Reading a nanobody interface, one substitution at a time

Target, a sugar ABC transporter permease from Cyanobacteriota (possibly one domain of it): MLITLEFQAPELDNEDLQVEVEKLLPQIREIEGVEQADLIEVDLLPQGSKAVGGFVLGAIKFVADNSKIIQGLMSLGDALLGDKTLKLTVKAADGSTFSGQAKSRDDLEYLLQQAEEFYQRRGQKQP
Starting binder, a nanobody: QVQLQESGGGLVQAGGSLRLSCAASGRTFNIVAMGWFRQAPGKEREFVAAVFFIRGSTYYADSVKGRFTISRDNAKNTVFLQMNSLKPEDTAVYYCAGEDINKPDDDDGTFHYWGKGTQVTVSS

Residues are numbered sequentially along each chain, not by an antibody scheme. Everything here is computed, not measured: the structures are predicted, and each effect is judged from the modelled binding interface.

The site on the target mixes three kinds of surface. Strand residues M1, L2, V63 and A92, with A93 in a neighboring loop, offer small or greasy contacts. E35, D38, E41 and D65 carry negative charge, while K61 and K91 carry positive charge. In the starting design, CDR2 of the binder lies over the first two kinds: F52 sits on L2, V63 and A93, and R55 forms salt bridges with E35 and D65. CDR3 reaches the lysines through E99 and D105, and N102 bonds with the loop around L39 and E41. Each design below is compared with the baseline, meaning the best design so far.

What happens with I54V + Y59L + K103I? In the baseline, I54 in CDR2 packs against E35 and Q36, Y59 in CDR2 rests on A93, G123 and Q124, and K103 in CDR3 forms a salt bridge with D43 while its backbone bonds to K61.
Prediction: the trio is strongly damaging, and the baseline stays. The model no longer places the binder with confidence, so there are no new contacts to read. Losing the lysine's charge opposite D43 may contribute, but the three substitutions cannot be separated.

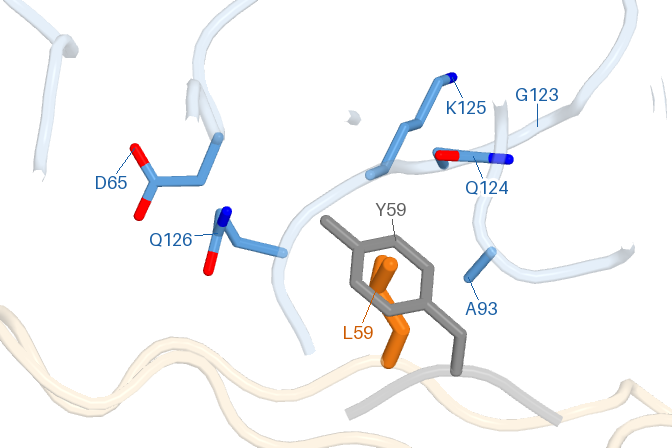
Close-up of Y59L, with the old side chain in gray, the new one in orange and target residues in blue, including A93, G123 and Q124. Dashes in these pictures mark polar contacts in a single prediction; the text follows the consensus of the predictions, so the two can differ.

What happens with D105E + F111D? Both positions are in CDR3. D105 forms salt bridges with K61 and K91, and F111 packs against K91.
Prediction: the modelled interaction gets much weaker, and the baseline is kept. Again no reliable placement emerges. The contacts do not explain this: glutamate keeps the charge of D105, and an acid at 111 would, on charge alone, be expected to suit K91.

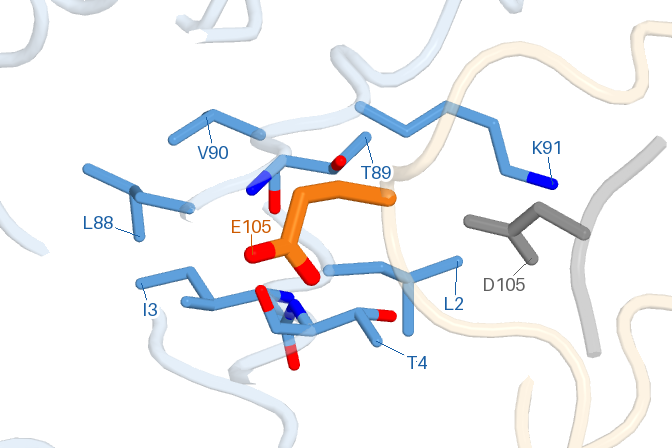
Close-up of D105E, laid onto the earlier design's pose, with K91 and nearby L2 and T4 of the target.

What happens with S57R? S57, in CDR2, is a small side chain resting against K125 of the target.
Prediction: the substitution is tolerated, with no clear change, so the baseline keeps S57. In the model R57 leaves K125 and lies against D65. That fits simple charge, since arginine should prefer an acid to a lysine, but the move brings no overall gain here.

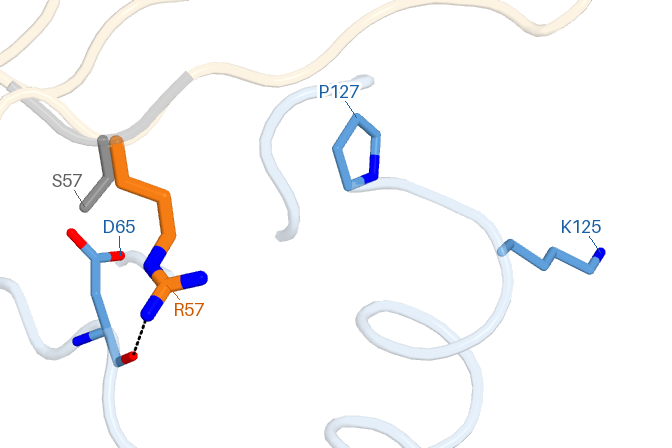
Close-up of S57R, with D65, K125 and P127 of the target.

What happens with F52Y? F52 is a CDR2 aromatic packed on the greasy patch of L2, V63 and A93. Tyrosine keeps the ring and adds a hydroxyl group.
Prediction: the substitution is advantageous, and the design with Y52 becomes the baseline. Y52 still packs on V63 and A93, and now touches M1 instead of L2. A likely reason is that the ring preserves the greasy contact while the hydroxyl suits a partly polar setting. As the only change, F52Y earns the credit.

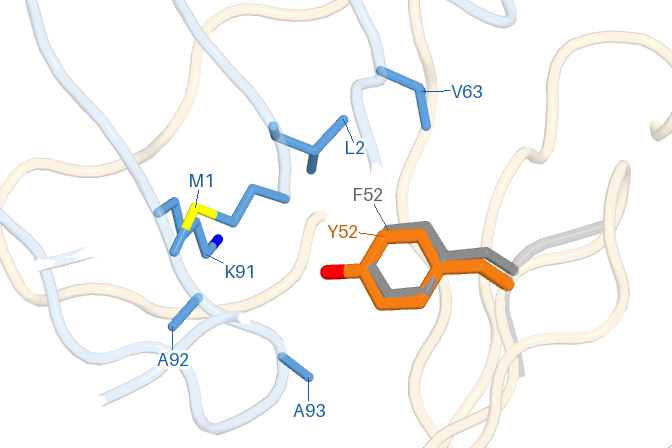
Close-up of F52Y, with M1, L2, V63 and A93 among the target residues.

What happens with I54S + F111P? I54 packs its greasy side chain on the polar pair E35 and Q36, and F111 packs on K91.
Prediction: the modelled interaction gets stronger, and both substitutions enter the baseline. S54 now hydrogen-bonds to E35 and packs on it, P111 only grazes K91, and V32 in CDR1 gains a contact with Q36. A small polar side chain plausibly suits E35 better than isoleucine does, though the pair was made together and the gain cannot be assigned to either half.

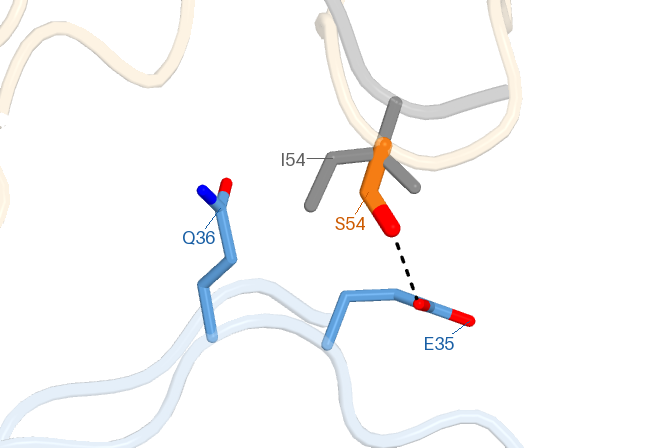
Close-up of I54S, with E35 and Q36 of the target.

What happens with F29S + S57R? F29, in CDR1, has no steady contact with the target. S57 makes only slight contact with D65 in this baseline.
Prediction: the pair is tolerated, leaving the modelled binding about level, and the baseline does not change. S29 also makes no steady contact. R57 packs on D65 and its side chain hydrogen-bonds to that residue's backbone. The added contact fits arginine's attraction to an acidic neighbor, yet it does not register as an improvement.

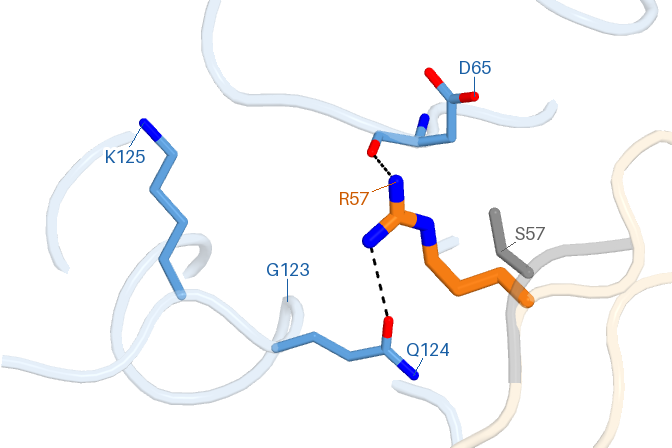
Close-up of S57R in this design, with D65, G123, Q124 and K125 of the target.

What happens with N30S + A33L + S57R? N30 and A33 are in CDR1; N30 brushes E41, and A33 has no steady contact. S57 again makes slight contact with D65.
Prediction: the trio is advantageous and becomes part of the baseline. R57 now forms salt bridges with both E35 and D65, L33 just reaches A93, and S30 touches nothing steadily. Elsewhere, Y52 gains a hydrogen bond to the backbone of M1, and I101 picks up A37 and D38 but gives up F62. V32 loses Q36, and S54 loses its hydrogen bond to E35. The paired salt bridges are a plausible source of the gain, but S57R was neutral in two earlier designs, so it cannot be credited alone.

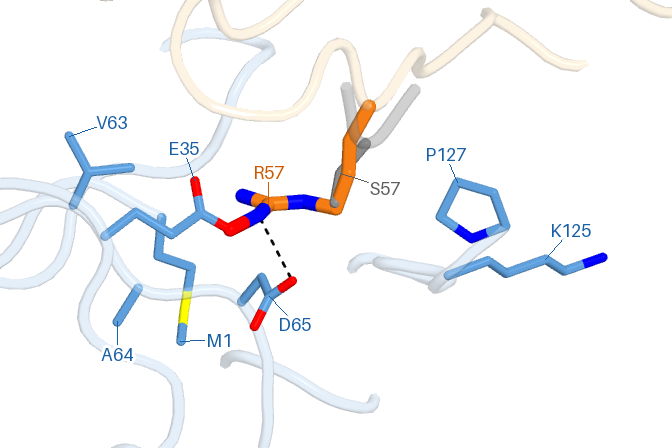
Close-up of S57R in this design, with E35, D65, M1 and V63 among the target residues.

What happens with K103R + D105G? K103 contributes a backbone hydrogen bond to K61, and D105 forms salt bridges with K61 and K91.
Prediction: the pair is damaging, and the baseline holds. R103 keeps the backbone bond and adds packing on L44, while G105 barely meets K61. I101 also shifts, leaving Q36 and A37 for F62. The lost negative charge between two lysines probably matters, though K103R was changed at the same time.

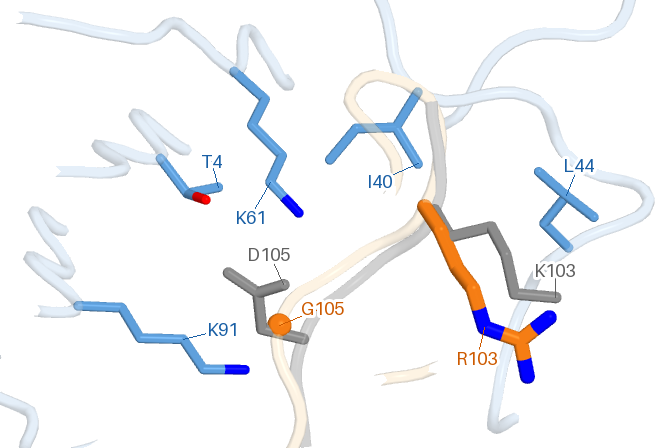
Close-up of K103R and D105G, with L44, K61 and K91 among the target residues.

What happens with S54R + N102R + D107P? S54 packs on E35 and Q36. N102 hydrogen-bonds through its side chain to D38 and to the backbone of L39, shares a backbone-to-backbone bond with E41, and packs on E41. D107, in CDR3, only skims T97.
Prediction: the modelled binding is essentially unchanged, and the baseline remains. R54 packs as before and bonds to the backbone of E35. R102 forms salt bridges with D38 and E41 and keeps the backbone bond to E41, while P107 still only skims T97. R57 loses its salt bridge with E35, and I101 trades D38 for F62. New charge pairs may simply offset the lost contacts.

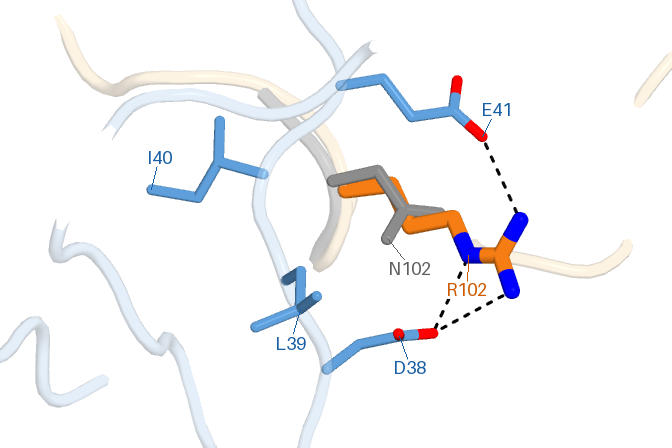
Close-up of N102R, with D38, L39, I40 and E41 of the target.

What happens with E99R? E99, in CDR3, packs on L2 and K91 and forms a salt bridge with K91. Arginine reverses its charge.
Prediction: the substitution is severely damaging, and the baseline keeps E99. The binder loses its confident placement, so no replacement contacts can be described. The likely reason is repulsion, with a positive side chain now facing the positive K91. Because this is a single change, the effect belongs to position 99.

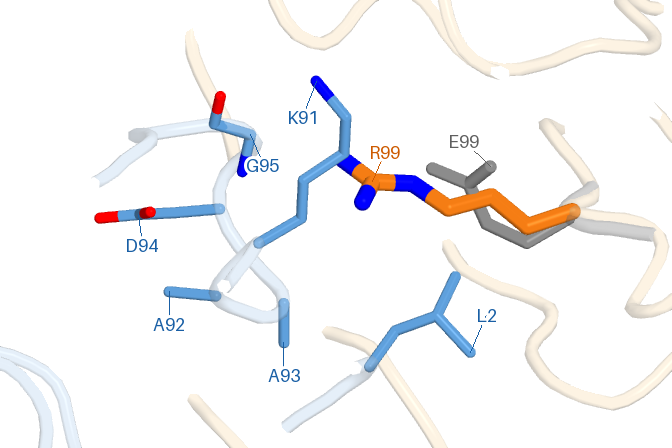
Close-up of E99R, with L2, K91, A93 and D94 among the target residues.

What happens with V32R + N102F + P111N? V32 packs on V63, N102 makes the hydrogen bonds to D38, L39 and E41 described above, and P111 scarcely meets K91.
Prediction: the modelled interaction gets much weaker, and the baseline stands. No dependable placement survives. A charged arginine is a poor expected match for greasy V63, and phenylalanine cannot replace the asparagine's side-chain hydrogen bonds, but the design does not show which change does the harm.

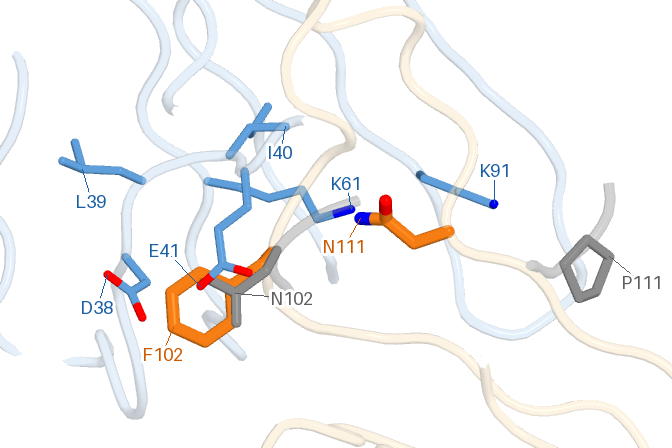
Close-up of N102F and P111N, laid onto the earlier design's pose, with D38, E41, K61 and K91 among the target residues.

What happens with R57L + Y59E + I101V? R57 forms salt bridges with E35 and D65, Y59 packs on A93, Q124 and K125, and I101 in CDR3 packs on Q36, A37, D38 and K61.
Prediction: the trio is damaging, and the baseline is retained. L57 moves to Q126 and gives up both salt bridges. E59 bonds to Q124 and to the backbone of A93 but leaves K125, and V101 keeps only K61. V32, L33 and R55 gain contacts with Q36, A93 and D65 respectively, while Y52 loses A93 and T110 loses its backbone bond to K91. Lost charge pairing and a smaller side chain at 101 are both plausible causes, not separable here.

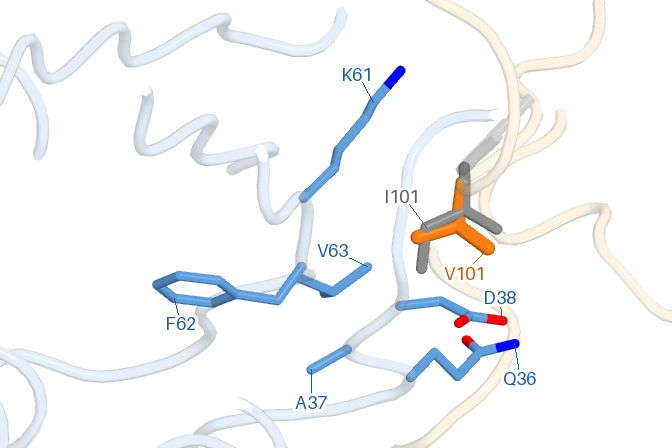
Close-up of I101V, with Q36, A37, D38 and K61 among the target residues.

What happens with F29S on its own? F29 still has no steady contact with the target.
Prediction: the substitution is tolerated, with about the same modelled binding, and the baseline keeps F29. S29 makes no steady contact either, which fits a position that takes little direct part in the interface.

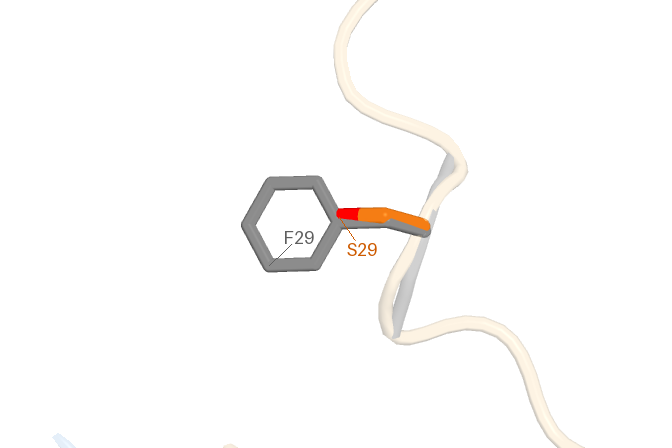
Close-up of F29S, where no target residue is near enough to be drawn.

What happens with D106N? D106 sits in CDR3 near the lysine-binding residues but has no steady target contact itself. Asparagine removes its charge.
Prediction: the change is neutral, and the baseline is unaltered. N106 also stays clear of the target. Nearby, D105 gains packing on K91, while G109 and T110 lose their backbone hydrogen bonds to it. These shifts may cancel out.

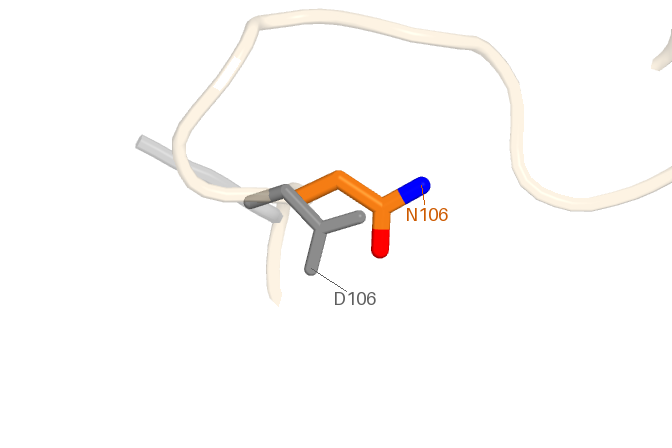
Close-up of D106N, where no target residue is near enough to be drawn.

What happens with R57S? R57 packs on D65 and forms salt bridges with E35 and D65. Serine is shorter and uncharged.
Prediction: the substitution is tolerated, with little to separate the two designs, and the baseline keeps R57. S57 hydrogen-bonds to D65, R55 takes up a salt bridge with E35, and T58 gains hydrogen bonds to the backbone of Q126. I101 loses A37 and D38. The neighboring arginine probably makes up for part of the lost charge.

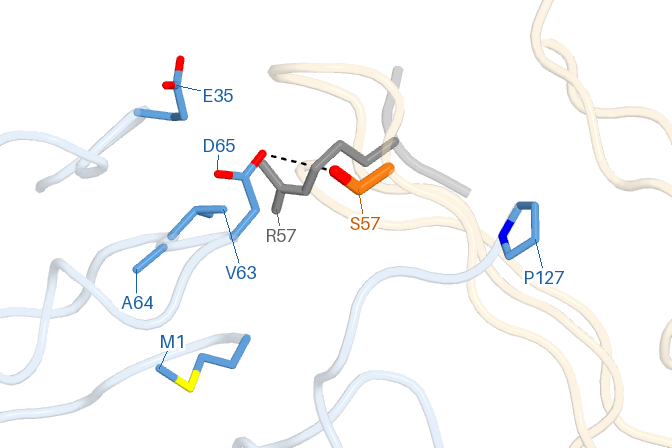
Close-up of R57S, with E35, D65, M1 and V63 among the target residues.

The best design overall carries N30S + A33L + F52Y + I54S + S57R + F111P. Its modelled interaction is far stronger than that of the starting design, and the predicted interface is held with moderate confidence.
Final binder: QVQLQESGGGLVQAGGSLRLSCAASGRTFSIVLMGWFRQAPGKEREFVAAVYFSRGRTYYADSVKGRFTISRDNAKNTVFLQMNSLKPEDTAVYYCAGEDINKPDDDDGTPHYWGKGTQVTVSS

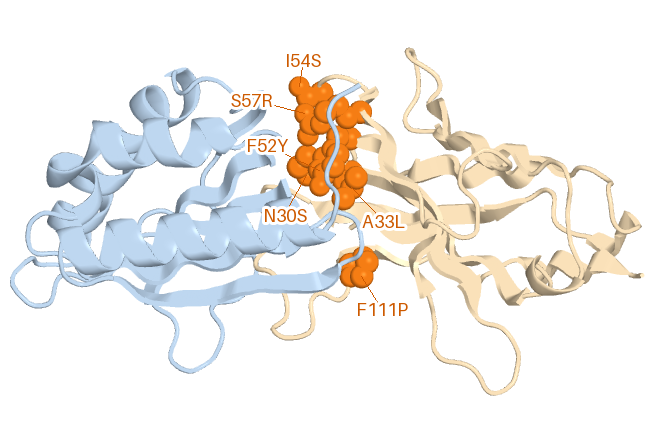
The whole final complex, with the target in pale blue, the binder in pale orange, and side chains that differ from the start as orange spheres.

What does this target want from a binder? The predictions favor a negative side chain at 99, facing K91; this is the clearest charge lesson, because E99R alone is so damaging. D105 probably helps in the same way between K61 and K91, but both changes there came with others. At 52 they favor an aromatic ring with a hydroxyl, over M1, V63 and A93. Beside E35 and D65, positions 54 and 57 accept small polar or positive side chains: serine and arginine both serve at 57, so the arginine is useful rather than essential.

Other positions call for caution. Keeping V32 on V63, Y59 near A93 and I101 over the Q36 to D38 strand is sensible, since the changes tried there appear only in weaker designs, always in company. At 102, asparagine or arginine suits the acidic D38 and E41, while phenylalanine appears only in a failed combination. Proline is acceptable at 111, and positions 29 and 106 seem free to vary. Above all, avoid placing positive charge against K91, and be wary of trading polar or charged side chains for greasy ones beside the target's acids.